Design review of a minibinder against a bacterial pyridoxamine 5'-phosphate oxidase domain protein

The target is a bacterial protein containing a pyridoxamine 5'-phosphate oxidase N-terminal domain, and the binder is a 71-residue miniprotein. All structures and binding outcomes described here are computed, and none has been measured.

Target sequence: MGEHSLTASLRALLQSRRTAALGSLDASGDVFVSMVPFAIDTEAHELILHVSALAAHTGNMQRTPRVSLLVCAPEVADEPVHALPRVTLDALARTAVPDTDEALEARRTYLQRFPEAEPMTALGDFRFVRLQLLGARQVAGFGAARSLPADEIRRALASTTP

Starting binder sequence: GLTVDEVAEEVKKLFSENILNEKKRQVALDLLDEAREYWEKKGYSDKAVKSLMRLFFLALITGGLDNSDDQ

The site has two main parts. Target residues Glu118 to Phe126 form a helix and loop leading into a strand, with nonpolar Pro119, Met120, Ala122, Leu123 and Phe126 lying near acidic Glu118 and Asp125. The other part runs from Leu54 to His57, with Met35 nearby. The starting binder meets these surfaces with its second and third helices and the adjoining loops. Each variant is made from the best design so far, called the baseline, and compared with it.

Replacing binder valine 27 and threonine 62, each with leucine, leaves the ranking about the same. In the second helix, Leu27 rests against target Leu54, which valine only grazes. In the third, Leu62 makes just glancing contact with target Met35, where threonine sits snugly. A gain and a loss may cancel, and neither replacement is kept.

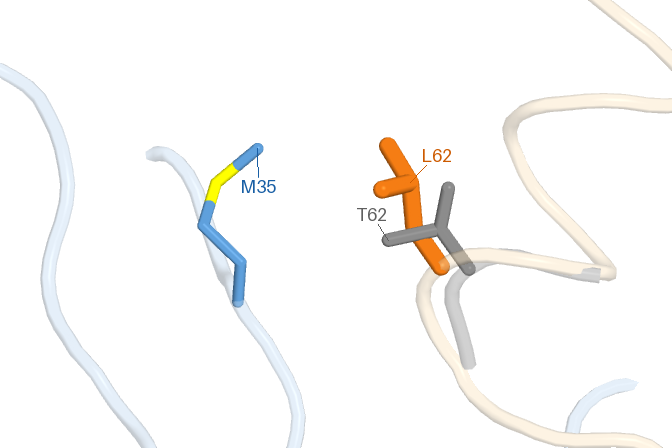
Threonine 62 to leucine beside target Met35, with the old side chain in gray, the new one in orange and the target in blue. In every panel, a dashed line is a polar contact in that particular model; a bond that most other predictions lack is treated as absent in the text.

Changing phenylalanine 56 to tyrosine, in the binder's third helix, is predicted to strengthen binding greatly. Both rings lie against target Met120, Leu123, Asp125 and Phe126, but tyrosine adds a hydrogen bond to Asp125. The likely advantage is that its hydroxyl gives the carboxylate a partner while the ring still covers the nonpolar surface. This variant becomes the baseline.

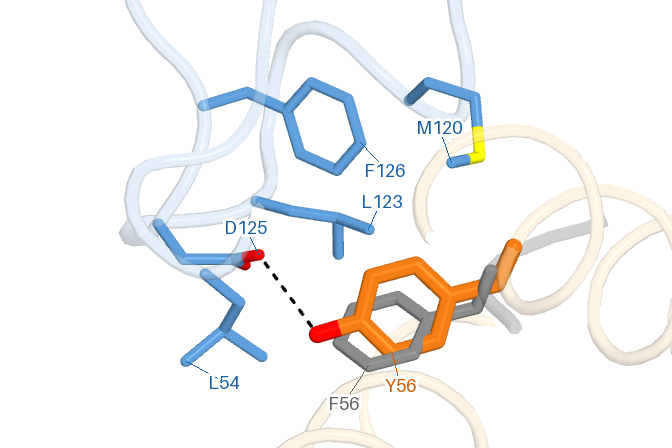
Phenylalanine 56 to tyrosine among target Leu54, Met120, Leu123, Asp125 and Phe126.

With leucine 31 to phenylalanine, in the second helix, the modelled interaction gets stronger. Leucine touches target Leu54 and Asp125, whereas the ring lies on Gly124 and Asp125. Glycine leaves its backbone exposed, which may suit a flat side chain. Nearby, binder Val27, Ala35 and Trp39 gain contact with target Leu54, Ala122 and Pro119, respectively. Phe31 joins Tyr56 in the baseline.

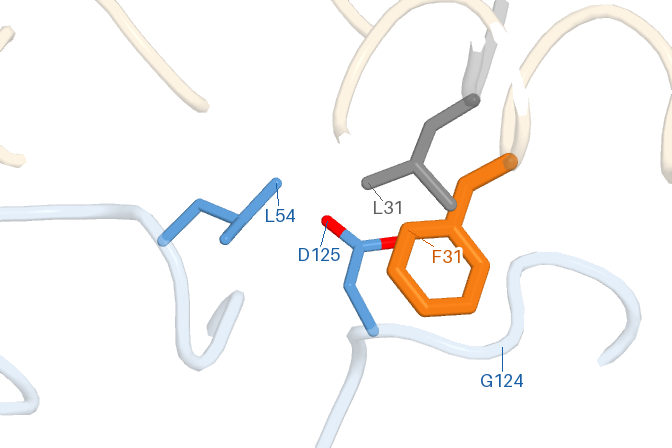
Leucine 31 to phenylalanine beside target Leu54, Gly124 and Asp125.

A variant combining phenylalanine 31 to tyrosine with glycine 63 to threonine ranks worse. Tyr31 keeps the ring's contacts and adds target Leu54. At the end of the third helix, Gly63 forms backbone hydrogen bonds with target Ala56 and His57, while Thr63 merely leans on His57. A branched side chain plausibly obstructs the close approach of the two backbones, though the replacements are not separated here. The baseline stands.

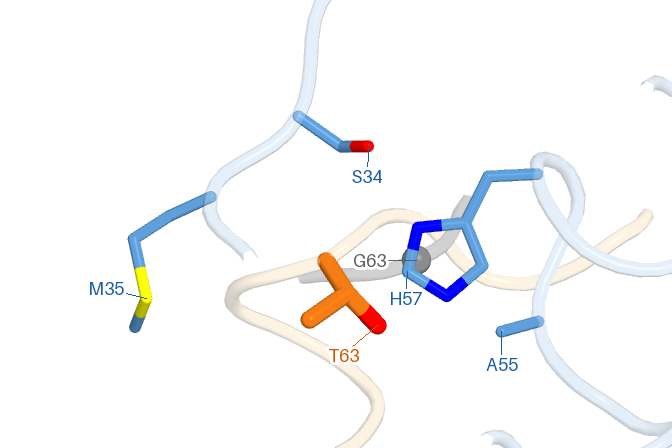
Glycine 63 to threonine near target Ser34, Met35, Ala55 and His57.

On its own, phenylalanine 31 to histidine is predicted to weaken binding. Histidine touches target Leu54 and Asp125 but leaves Gly124, and binder Ala35 and Trp39 lose their contacts with target Ala122 and Pro119. This resembles the arrangement with leucine, suggesting that the smaller, more polar ring seats the helix less well without supplying a hydrogen bond in return. Phe31 stays.

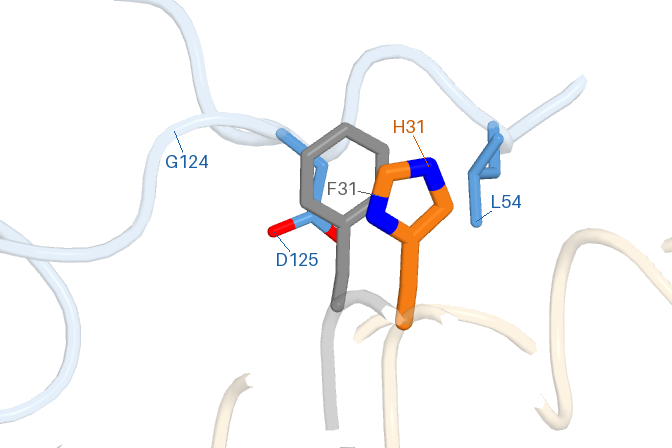
Phenylalanine 31 to histidine with target Leu54, Gly124 and Asp125.

The single replacement of glycine 63 to tyrosine is predicted to destabilize the complex severely. The new ring reaches target Pro37, Val51, Ala55, His57 and Phe126, but the backbone hydrogen bonds to Ala56 and His57 disappear, as they do with threonine. Broad side-chain contact apparently cannot make up for that pairing, and the variant is dropped.

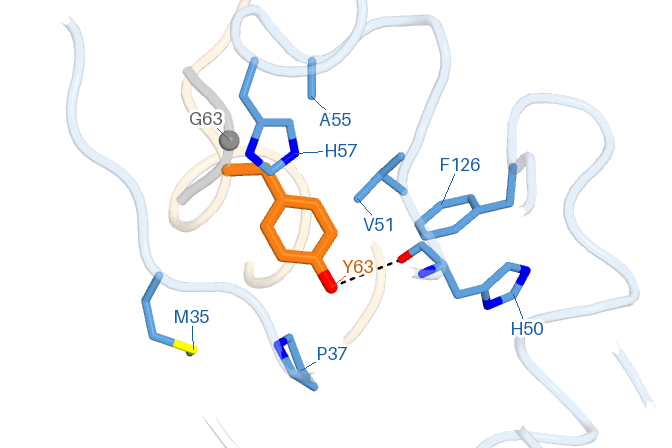
Glycine 63 to tyrosine among target Pro37, Val51, Ala55, His57 and Phe126.

Changing alanine 35 to phenylalanine, in the second helix, makes the modelled interaction much weaker. Alanine fits against target Ala122 and Leu123. Phenylalanine meets Leu123 and Asp125 instead, and binder Tyr56 loses its own contact with Leu123. The large ring probably competes for the surface that Tyr56 uses, so alanine remains in the baseline.

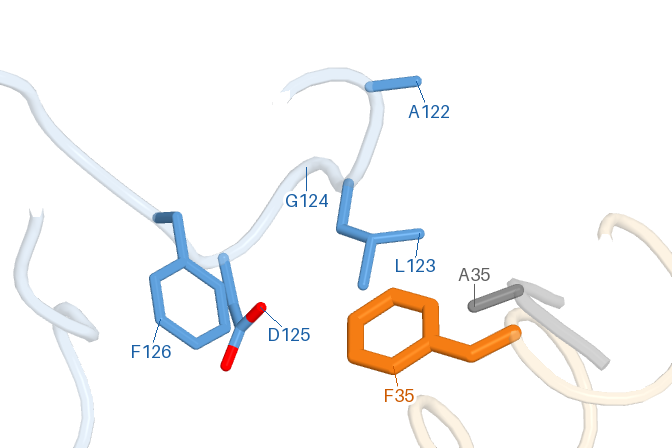
Alanine 35 to phenylalanine along target residues Ala122 to Phe126.

The variant with lysine 24 to threonine and glycine 64 to phenylalanine is predicted to bind far more weakly. Lys24, in the second helix, only brushes target Leu54, while Gly64, in the loop after the third helix, makes a backbone hydrogen bond with target Ala56. Neither new residue holds a lasting contact with the target. The lost backbone bond is a reasonable suspect, but the lysine replacement may contribute. Both are discarded.

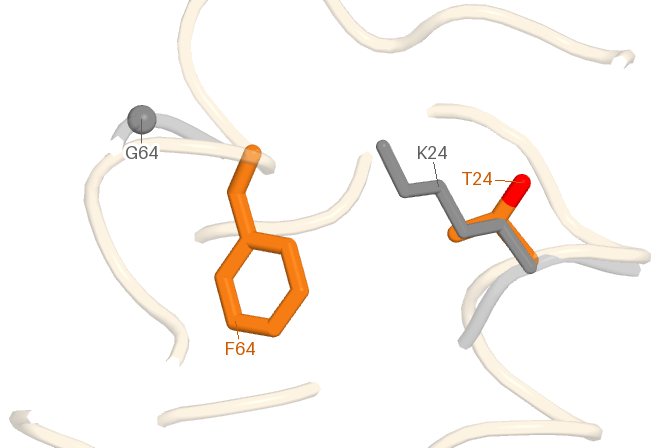
Glycine 64 to phenylalanine and lysine 24 to threonine, with the old binder laid onto the new pose and no target residue near enough to draw.

Pairing phenylalanine 31 to tyrosine with glycine 63 to tyrosine ranks worse than the baseline. Tyr31 again adds target Leu54, and Tyr63 trades the backbone bonds for contact with target Pro37, Ala55 and His57. The penalty is smaller than with Tyr63 alone, so Tyr31 may soften it in this setting. The pair is not carried forward.

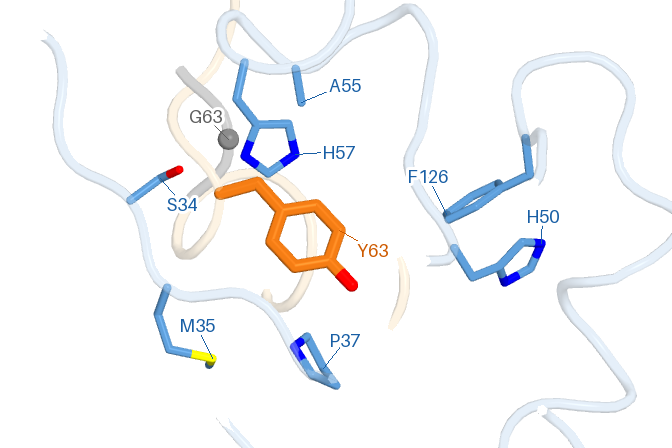
Glycine 63 to tyrosine near target Met35, Pro37, Ala55 and His57.

Together, lysine 24 to valine and phenylalanine 31 to glutamine are predicted to weaken binding greatly. Val24 gives up lysine's faint contact with target Leu54. Gln31 touches target Asp125 without hydrogen bonding to it and no longer covers Gly124. Losing the ring for no polar gain could explain the result, although both variants that remove Lys24 fare very poorly. The baseline is unchanged.

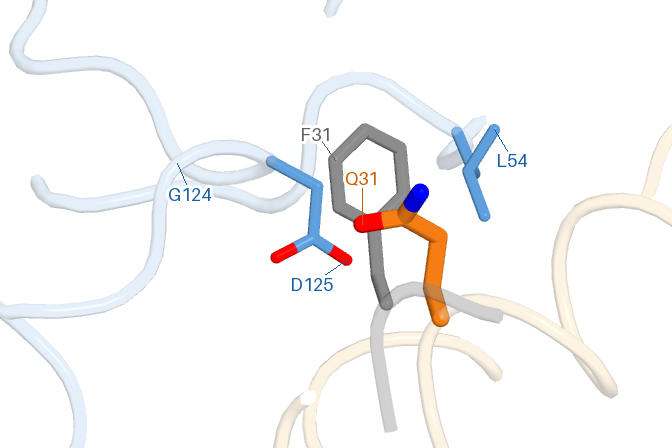
Phenylalanine 31 to glutamine beside target Leu54, Gly124 and Asp125.

With tyrosine 38 to phenylalanine and aspartate 66 to tyrosine, the modelled interaction gets much weaker. In the second helix, either ring at position 38 rests on target Ala122. In the binder's tail, position 66 switches from target Ala56 to Leu54, while binder Val27 loses Leu54 and Phe31 slips off Gly124. The bulky Tyr66 may disturb that packing, but a role for the missing hydroxyl at 38 cannot be excluded. Neither is kept.

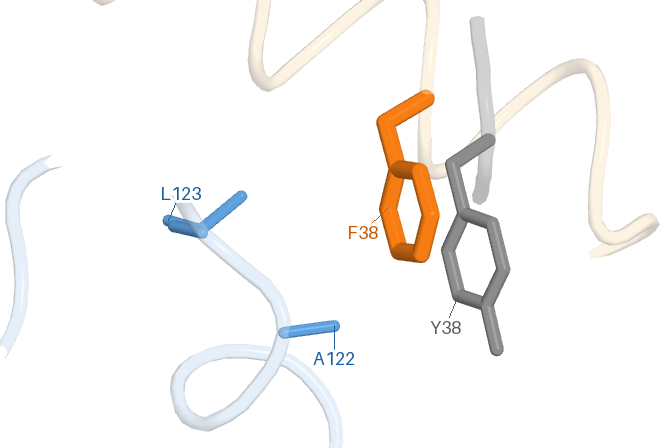
Tyrosine 38 to phenylalanine next to target Ala122 and Leu123.

Changing tyrosine 56 to arginine is predicted to destabilize the complex substantially. Arginine forms a salt bridge with target Asp125 but gives up the ring's packing against Leu123 and Phe126. Matching the charge seems a poor substitute for covering this largely nonpolar patch, and Tyr56 is retained.

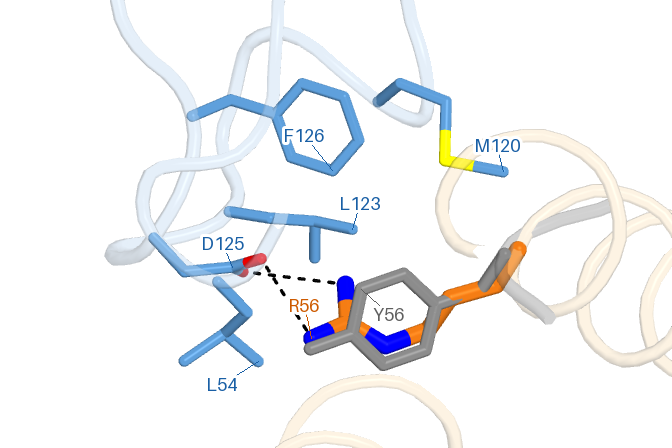
Tyrosine 56 to arginine with target Met120, Leu123, Asp125 and Phe126.

The tyrosine 56 to glutamine variant is predicted to bind more weakly. Glutamine preserves a hydrogen bond to target Asp125 and touches Met120, yet it too loses Leu123 and Phe126. This supports the inference that tyrosine's value comes from its ring and hydroxyl together. The baseline holds.

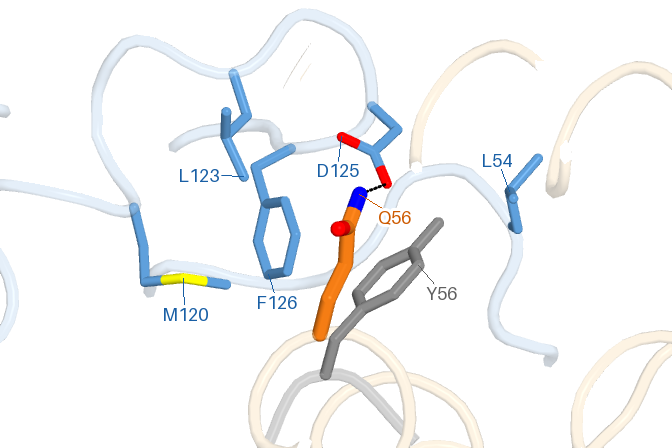
Tyrosine 56 to glutamine among target Met120, Leu123, Asp125 and Phe126.

Cutting tryptophan 39 to alanine, in the second helix, leaves predicted binding essentially unchanged. Tryptophan hydrogen bonds to the backbone of target Pro119 and lies against Pro119 and Leu123, whereas alanine scarcely reaches Pro119. However, target Glu118 gains a hydrogen bond from binder Tyr38 and a salt bridge from binder Lys42, which may compensate. With no advantage to the replacement, Trp39 stays.

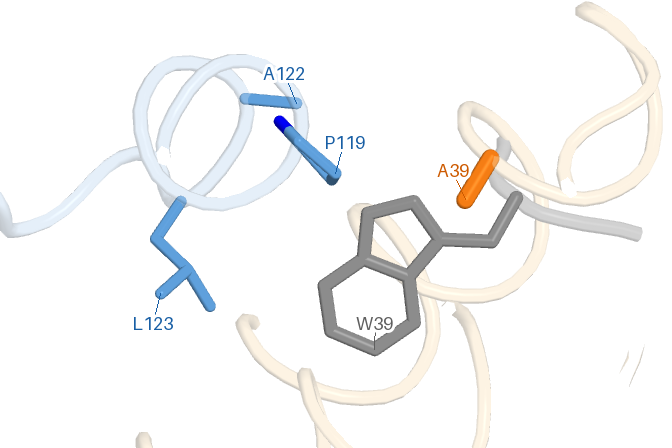
Tryptophan 39 to alanine beside target Pro119, Ala122 and Leu123.

Combining phenylalanine 31 to histidine with tyrosine 56 to isoleucine ranks far worse. His31 touches only target Asp125, leaving Gly124. Ile56 meets target Met120 and Leu123 but loses Phe126 and the hydrogen bond to Asp125. The drop exceeds that for His31 alone, so isoleucine, with neither ring nor polar group, probably adds a cost. The variant is set aside.

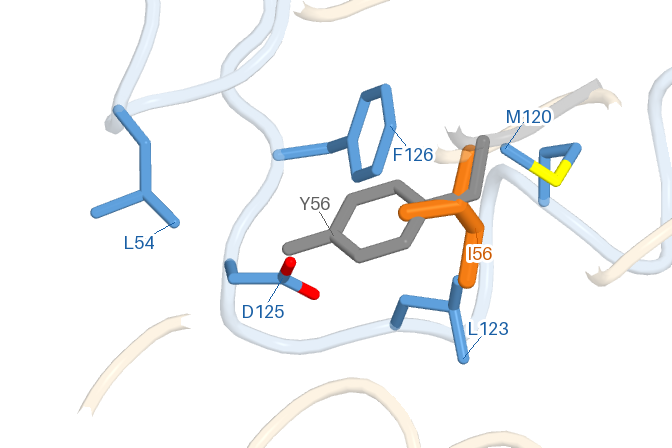
Tyrosine 56 to isoleucine near target Met120, Leu123, Asp125 and Phe126.

The variant with phenylalanine 31 to asparagine and aspartate 66 to asparagine is predicted to bind more tightly. Asn31 exchanges ring packing for a hydrogen bond to target Asp125, which histidine and the longer glutamine do not make. Asn66 eases away from target Ala56, binder Asn67 takes up that contact, and binder Asp69 forms a salt bridge with target Arg63. The gain could come from the new hydrogen bond, the rearranged tail or both. The two replacements enter the baseline.

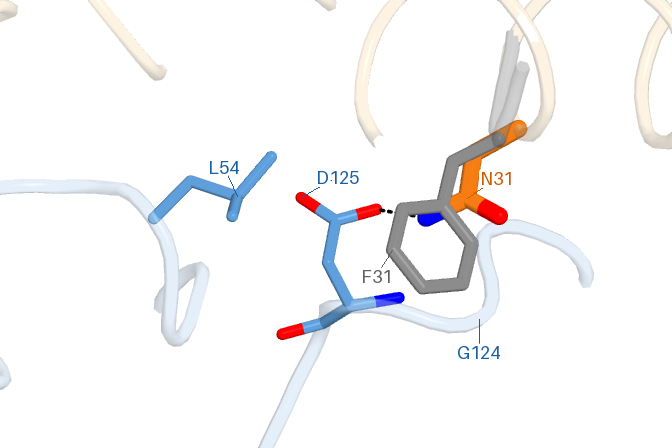
Phenylalanine 31 to asparagine with target Leu54, Gly124 and Asp125.

On this baseline, alanine 35 to lysine is predicted to weaken binding sharply. Alanine touches only target Leu123. Lysine adds packing with Met120 and Phe126, hydrogen bonds to the backbone of Met120 and Ala122, and a salt bridge with Asp125. Meanwhile, binder Asn31 loses its bond to Asp125, and binder Lys24 loses its packing and backbone hydrogen bond with target Leu54. As with phenylalanine, a large residue here appears to disrupt its neighbours, and it is rejected.

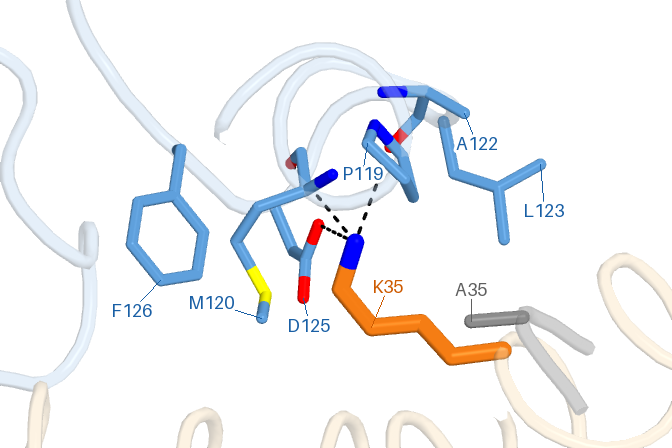
Alanine 35 to lysine among target Met120, Ala122, Leu123, Asp125 and Phe126.

The best design overall carries leucine 31 to asparagine, phenylalanine 56 to tyrosine and aspartate 66 to asparagine. It ranks far better than the start, and its interface is predicted with confidence.

Final binder sequence: GLTVDEVAEEVKKLFSENILNEKKRQVALDNLDEAREYWEKKGYSDKAVKSLMRLYFLALITGGLNNSDDQ

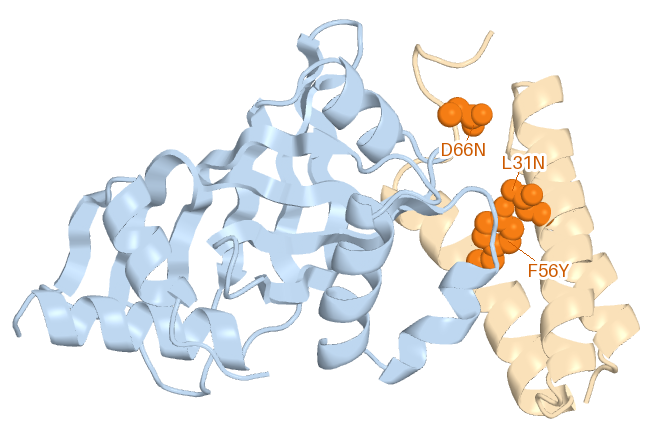
The final complex, with the target in pale blue, the binder in pale orange and side chains that differ from the start as orange spheres.

The predictions favor a binder that hydrogen bonds to target Asp125 while covering Leu123 and Phe126. Tyrosine at binder position 56 does both and gives the clearest single gain. At position 31, they favor phenylalanine lying over target Gly124 or, ranking higher when accompanied by Asn66, asparagine bonded to Asp125. Around these, the best design keeps nonpolar Val27, Leu52, Leu55 and Ala59 against target Leu54, Pro119, Met120 and Phe126, with polar links from Tyr44 to target Glu118 and from Asp69 to target Arg63, though none of these is tested alone. Binder Trp39 appears replaceable despite its size.

The predictions also favor small residues where the chains come close: alanine at binder position 35, glycine at 63 and probably glycine at 64, the glycines pairing with the target backbone around Ala56 and His57. They argue against adding bulk at these positions, even when it brings new contacts, and against giving up the ring at 56 for a charged, polar or aliphatic side chain.